# Editing a minibinder against an Actinomycetes non-ribosomal peptide synthase

The starting design is a helical minibinder of 92 residues: SEEEFIKKFAEQVTLVRSILKRLKEKGEKIPGLSKAEFNEAQYIYNALYEQLKIYKKAGKKKRKKISKKLIKFYSENPDLFSYWFSEVLKHQ

Its target is a non-ribosomal peptide synthase from Actinomycetes, possibly a single domain of it: MSQDIDKVQQFVAETLQTRFDIGPDDLTPGSTLRDLKIDSLGGVELSLVLKKQYGVQFVAGEISVDFTTADIAELVRQKLPEPQDAVS

Computed backbone of the complex, before any changes:
């Protein structure tokens, strides 16, 4: 629903393709980091990319190998400040 | 060599990880390091430690793959290994 989460998910997907050499056909909406052969150090590398791009920081256990790109994007969104006066 | 790098790297990672774990258990902080930076360091060093455990149990082909990955990570993230290592060792 949010414009920002779609952009974050796109950035996560692009990062997986460019830095982890994931082919576009291998990266589906349901693909988890585990399905893509990304281990815990890969999760750390992703967290550092997200820190540079969005200023967010992660702790152990937050990025799971069972997460999809949507799950990671939601995690980033939760760490970003929300706009005031959001329509309810 | 790659084996010499990994041996020294493993010693450093193991030491830093153990100090960070002790400091967290005691509720102590490293001066100049925010809570967020401390938690991030724990996350990173725990992941490195797990990689090294896999390395210890791996065969030669997998060890070579892991060592290349760790060398690349080390070279791409110098602040993680110069600053944090130095500051953490002060709490040995």
């Amino acid at each position: 629903m949010s414009q920002d989460i779609d952009k974050v998910q796109q950035f996560v997907a692009e990062t997986l393709q460019t830095r982890f050499d994931i082919g576009p056909d291998d990266l589906t909406p349901g693909s988890t980091l585990r399905d893509l052969k990304i281990d815990s150090l890969g999760g750390v590398e992703l967290s550092l990319v997200l820190k540079k791009q969005y200023g967010v920081q992660f702790v152990a256990g937050e990025i799971s190998v069972d997460f999809t790109t949507a799950d990671i994007a939601e995690l980033v969104r939760q760490k970003l400040p929300e706009p005031q006066d959001a329509v309810s | 060599s790659e084996e010499e790098f990994i041996k020294k790297f493993a010693e450093q990672v193991t030491l830093v990880r153990s100090i960070l774990k002790r400091l967290k258990e005691k509720g102590e902080k490293i001066p100049g390091l925010s809570k967020a930076e401390f938690n991030e360091a724990q996350y990173i060093y725990n992941a490195l430690y797990e990689q090294l455990k896999i390395y210890k149990k791996a065969g030669k082909k997998k060890r070579k793959k892991i060592s290349k990955k760790l060398i690349k990570f080390y070279s791409e993230n110098p602040d993680l290994f110069s600053y944090w290592f130095s500051e953490v060792l002060k709490h040995q």

The binder's second and third helices lie against the target's helix spanning S40 to K52 and the loop from Q57 to A60. Binder F73 rests on target L41, V44, E45 and L48, while binder Y43 reaches across to the loop. All structures and binding effects here are model predictions, and experiments might show otherwise.

1. Binder N39, in helix 2, rests against target V59. What does N39D do to binding? It is predicted to enhance it. Aspartate keeps the V59 contact and adds a negative charge with almost no change in shape, but the contacts do not explain the gain. N39D is carried forward.

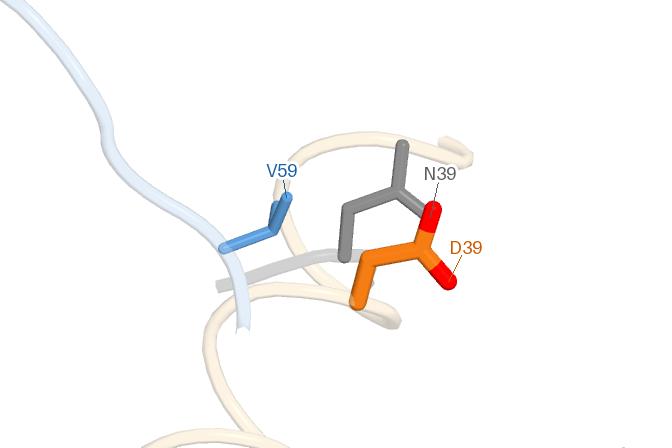
N39D beside target V59, with the old side chain in gray, the new one in orange and target residues in blue. Only one of the repeated predictions is pictured each time, with dashes for its possible hydrogen bonds; the text counts only contacts that most of the models share.

2. Binder K69, in helix 3, forms a salt bridge with target D39 and lies against L41, while binder H91, in helix 4, has no steady contact. How would K69R with H91A change the interaction? It is expected to strengthen it. R69 keeps the lysine's contacts and also pairs with target E45, while A91 stays clear. Binder Q51 loses its hydrogen bond to target D39, and binder E40 its packing on target K51. Arginine's broad charged group plausibly suits the gap between the acids, though neither edit is tested alone. Both are kept.

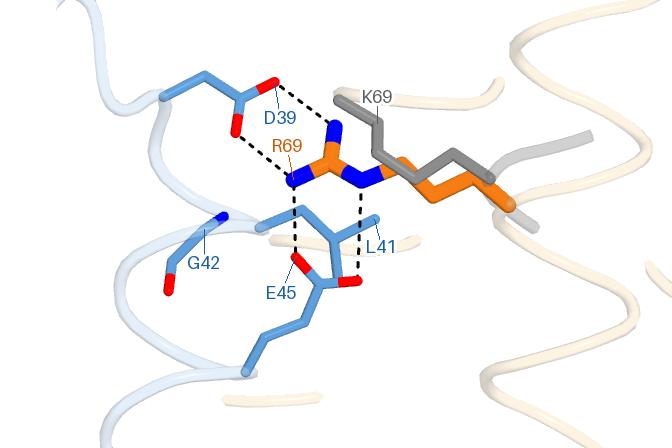
K69R with target D39, L41, G42 and E45.

3. Binder K72, in helix 3, sits near the likewise positive target R19. Is it true that K72R would impair recognition? True, predicted recognition suffers. R72 presses against R19 with the repulsion unrelieved. Some contacts form elsewhere, including binder Y43 with target G61, but binder D39 leaves target V59 and binder E40 leaves target Q57. The larger side chain may nudge the binder out of position, and K72 stays.

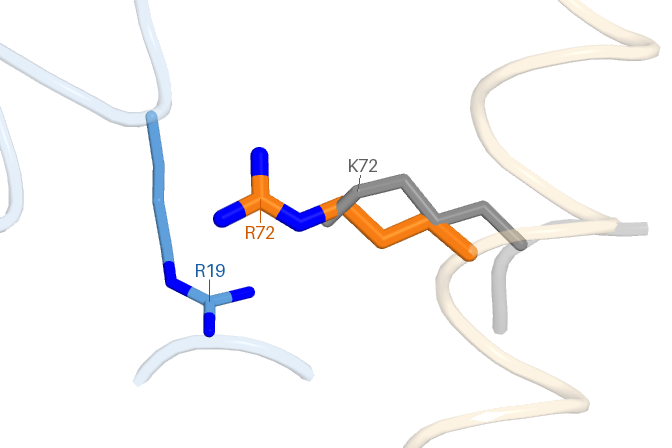
K72R beside target R19.

4. In helix 2, binder A36 grazes target Q57 and V59, and binder Q51 lies against target L41. Binder W84, in helix 4, just brushes target K51. What do A36Q, Q51E and W84I together do to affinity? They raise the predicted affinity. Q36 settles against Q57, E51 stays on L41 despite the like charge of target D39 nearby, and I84 has no steady contact. Binder E40 packs against target K51 again, while binder A47 leaves target S40. Glutamine's longer reach may help, but no edit can be credited alone. All three join the best design so far.

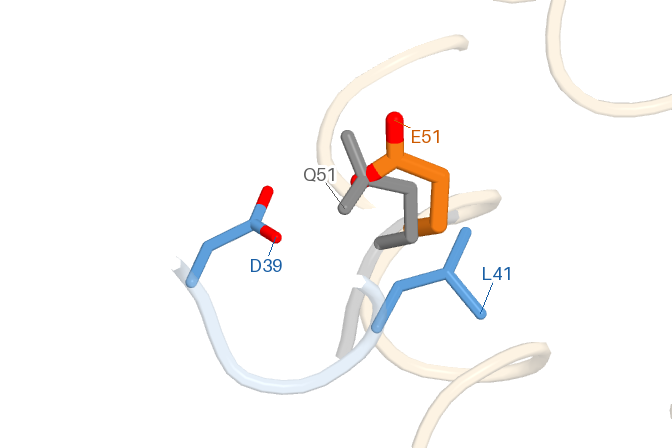
Q51E with target D39 and L41.

5. Binder E40, in helix 2, nestles against target K51 and Q57, with a salt bridge to the first and a hydrogen bond to the second. Binder K57 and K60 have no steady contacts. Does combining E40Q, K57A and K60P weaken or strengthen the grip? It weakens the modelled grip. Q40 retains only a hydrogen bond to K51, while A57 and P60 stay off the target. Losing the charge pair is a likely cause, although proline could also disturb helix 3. The mutant is set aside.

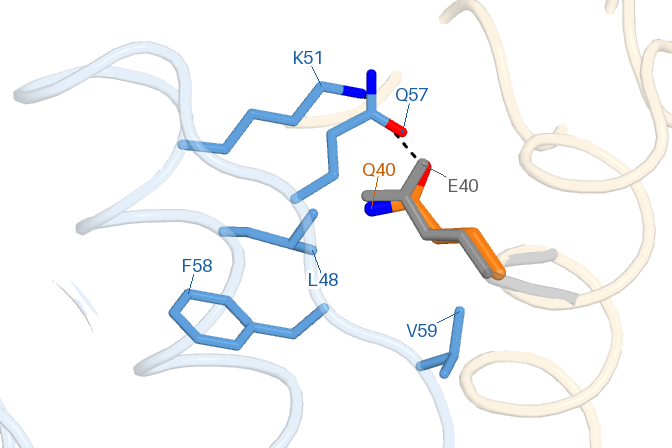
E40Q with target L48, K51, Q57, F58 and V59.

6. Binder Y55, in helix 2, makes no lasting contact with the target. Does the Y55F mutant bind more tightly than the best design so far? No, about as tightly, by prediction. F55 is also out of contact, so the missing hydroxyl apparently matters little to the interface. Y55 is retained.

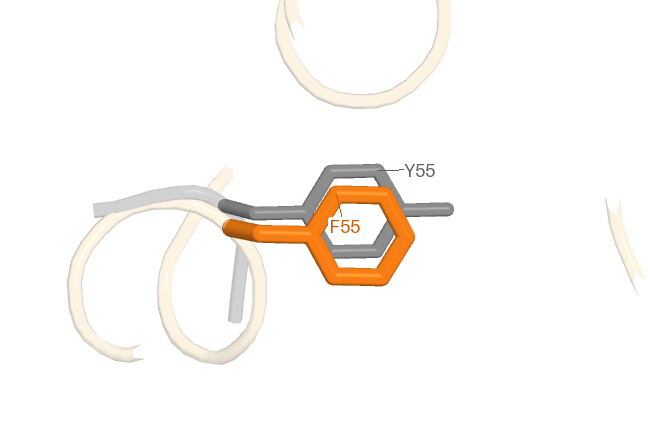
Y55F, with no target residue close enough to draw.

7. Binder E4 in helix 1 and P31 in a loop lack steady contacts, and binder K72 lies near target R19. What do E4D, P31E and K72R do to binding? They are predicted to impair it severely. D4 and E31 remain off the target, while R72 leans on R19. At the other side of the site, binder Q36, D39 and E40 lose their packing on target Q57, V59 and K51, respectively. This resembles mutant 3 and casts suspicion on K72R. None of the edits is kept.

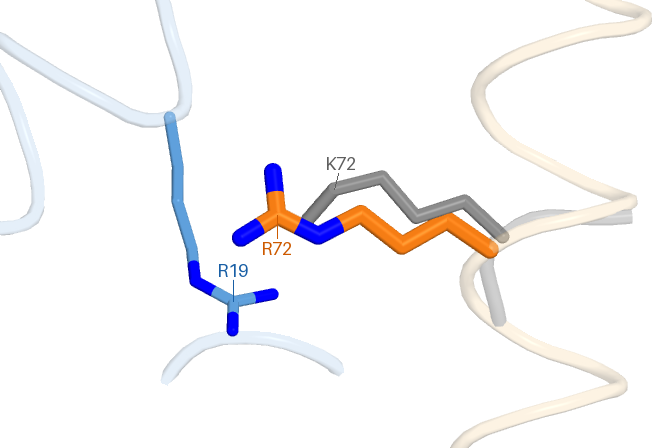
K72R next to target R19.

8. Binder K72 still faces the positive charge of target R19. How would K72R alone change the interaction, now that the edits of mutant 4 are in place? It would greatly weaken the computed interaction. R72 again meets R19, and the same helix 2 packing is lost. New contacts of binder Y43 with target G61 and binder R69 with target E45 evidently do not compensate. K72R is thus enough for a loss as large as mutant 7's, and it is dropped.

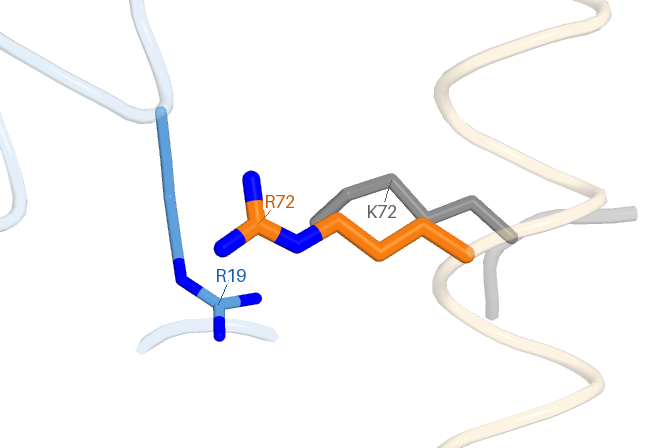
K72R and target R19.

9. K72W replaces the binder lysine near target R19 with an uncharged aromatic side chain. Is it true that this would impair recognition? True, and the predicted loss is large. W72 lies against target R19 and V49, and binder E76 gains a salt bridge with target K52, yet binder Q36, D39 and E40 lose the same packing as before. Since a neutral residue also does this, bulk is a better shared explanation than repulsion. K72 remains.

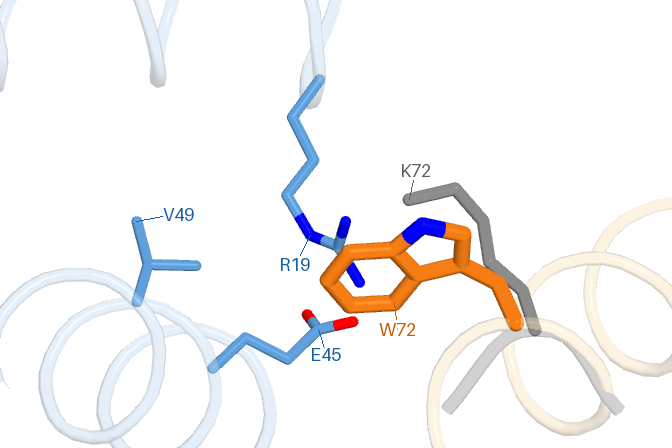
K72W with target R19, E45 and V49.

10. Binder E28 in a loop and K90 in helix 4 have no steady contacts, whereas binder E40 engages target K51 and Q57. What do E28L, E40Q and K90A do to affinity? They lower it in the model. L28 and A90 stay out of contact. Q40 hydrogen bonds to K51 and touches Q57, but the salt bridge and the hydrogen bond to Q57 are gone. Mutant 5 shares this edit and outcome, which suggests that the charge matters, though E40Q is never isolated. The edits are discarded.

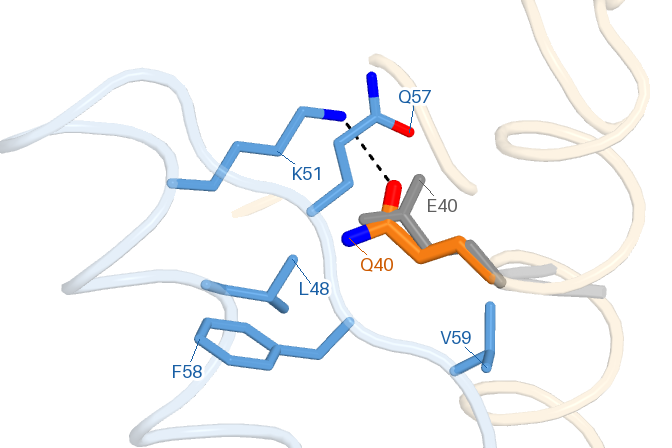
E40Q among target L48, K51, Q57, F58 and V59.

11. Binder E50 in helix 2 and V88 in helix 4 make no lasting contacts, and binder K72 neighbours target R19. Do E50D, K72R and V88A weaken or strengthen the grip? They sharply weaken the predicted grip. D50 and A88 gain no contacts, and R72 stays near R19 without packing on it. Binder Q36 finds a hydrogen bond to the backbone of target F58, but the familiar helix 2 packing disappears. K72R could account for this alone, and the mutant is not kept.

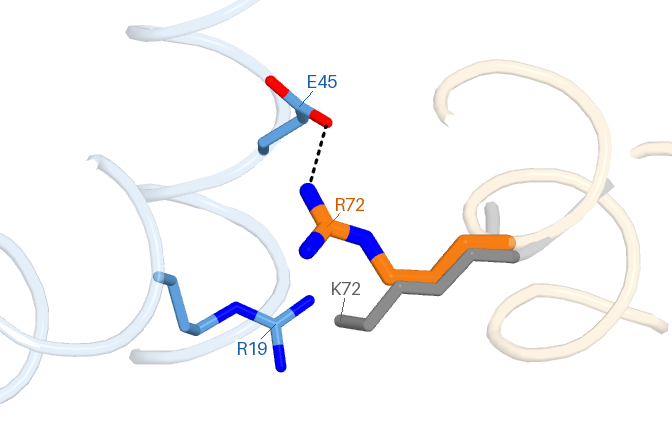
K72R with target R19 and E45.

12. Binder A47, in helix 2, sits against target L41 and V44. Does the A47I mutant bind more tightly than the best design so far? No, it is expected to bind less tightly. I47 touches target S40 and L41 but not V44. Binder D39 leaves target V59, and binder E40 loses its packing on target K51 and its hydrogen bond to Q57. The patch is hydrophobic, but a branched side chain probably needs more room than it offers. A47 stays.

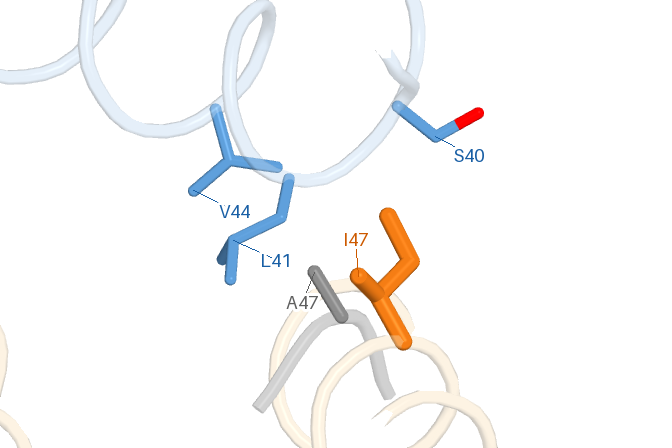
A47I with target S40, L41 and V44.

13. Binder P31 lies in a loop with no steady target contact. What does P31E by itself do to binding? It leaves predicted binding essentially unchanged. E31 finds no partner either, which supports the view that this edit contributes little to the loss in mutant 7. P31 is retained.

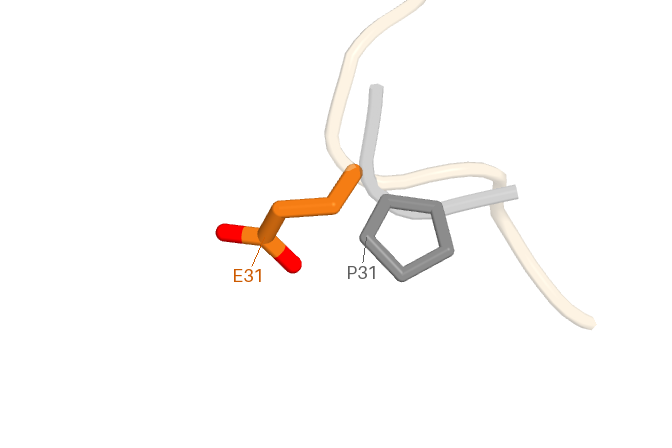
P31E, with no target residue near enough to show.

14. In helix 2, binder Q42 has no steady contact, while binder Y43 hydrogen bonds to the backbone of target G43 and covers V44, F58, V59 and A60. How would Q42L with Y43H change the interaction? It is predicted to weaken it. L42 stays clear, and H43 touches only target A60 and G61, without the hydrogen bond. Binder Q36, D39 and E40 lose packing too. Histidine is probably too short to stand in for tyrosine, although Q42L may contribute. Neither edit is kept.

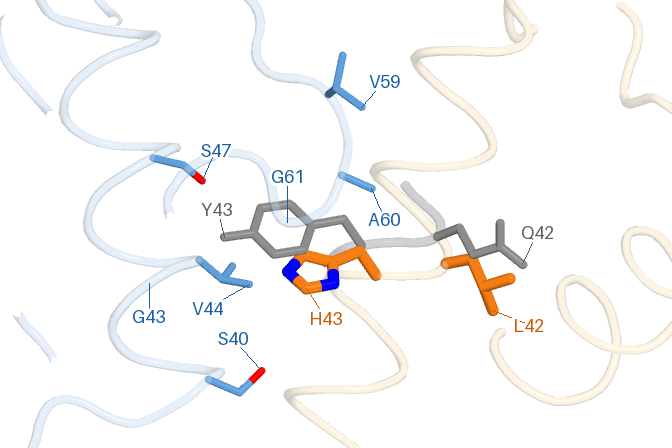
Y43H and Q42L with target S40, G43, V44, S47, V59, A60 and G61.

15. Binder E25, in helix 1, has no lasting contact, and binder K72 is close to target R19. Is it true that E25A with K72R would impair recognition? True, modelled recognition declines. A25 stays off the target, R72 meets R19, and helix 2 again loses packing on target Q57, V59 and K51. The drop is smaller than in mutant 8, for reasons the contacts do not reveal. Both edits are left behind.

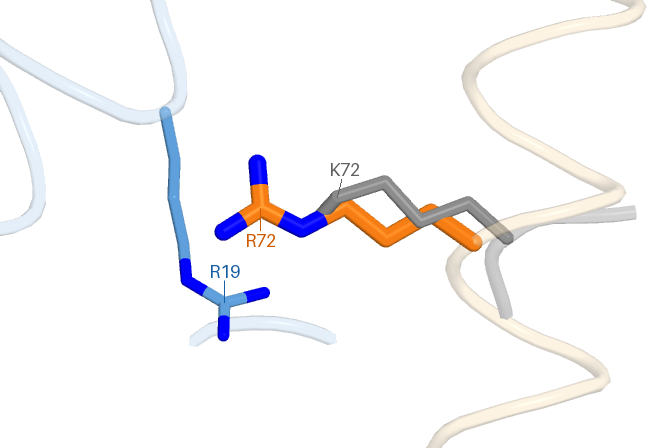
K72R alongside target R19.

16. Binder Q36 rests on target Q57, binder Y43 spans from target G43 and V44 to the loop, and binder R69 pairs with target D39 and E45 beside L41. What do Q36M, Y43T and R69K do to affinity? They lower the predicted affinity greatly. M36 still touches Q57, but T43 reaches only A60, and K69 lies on L41 without salt bridges. Binder D39 and E40 also part from the loop. Losing both the aromatic ring and the charge pairs probably explains much of this, though their shares cannot be separated. The edits are dropped.

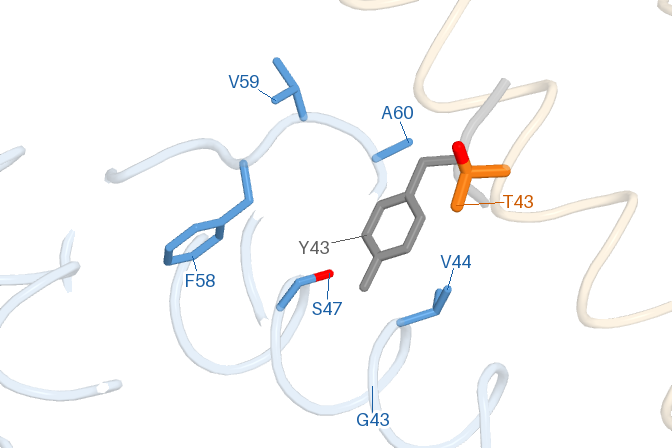
Y43T with target G43, V44, S47, F58, V59 and A60.

The overall best is mutant 4, which carries A36Q, N39D, Q51E, K69R, W84I and H91A. It is predicted to bind far better than the start, with a confidently modelled interface.

Its sequence is: SEEEFIKKFAEQVTLVRSILKRLKEKGEKIPGLSKQEFDEAQYIYNALYEELKIYKKAGKKKRKKISKRLIKFYSENPDLFSYIFSEVLKAQ

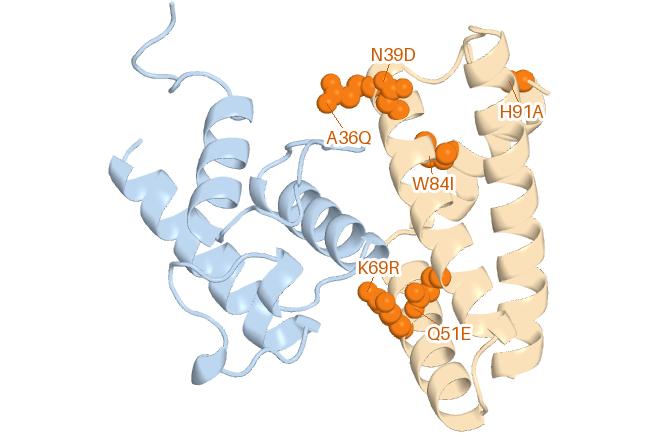
The final complex, with the target in pale blue, the binder in pale orange and side chains that differ from the start as orange spheres.

Against this target, the predictions favor close hydrophobic packing bordered by matched charges. Target L41, V44 and L48 are covered by binder I44, A47, L48 and F73, of which only A47 is varied, with alanine preferred to isoleucine. Binder position 43 appears to want tyrosine, which spans the target's helix and loop and hydrogen bonds to the backbone of G43.

At the borders, the predictions favor binder E40 for target K51 and Q57, and binder R69 for target D39 and E45, although this evidence comes from combined edits. Binder D39 is preferred to asparagine beside target V59, and binder Q36 lies against target Q57. Binder E76, never varied, pairs with target R19 in the final model.

The changes to avoid are enlarging binder K72 or A47 and, less certainly, shrinking Y43 or neutralizing E40. New contacts are no assurance of better predicted binding, especially when helix 2 loses its hold on target K51, Q57 and V59.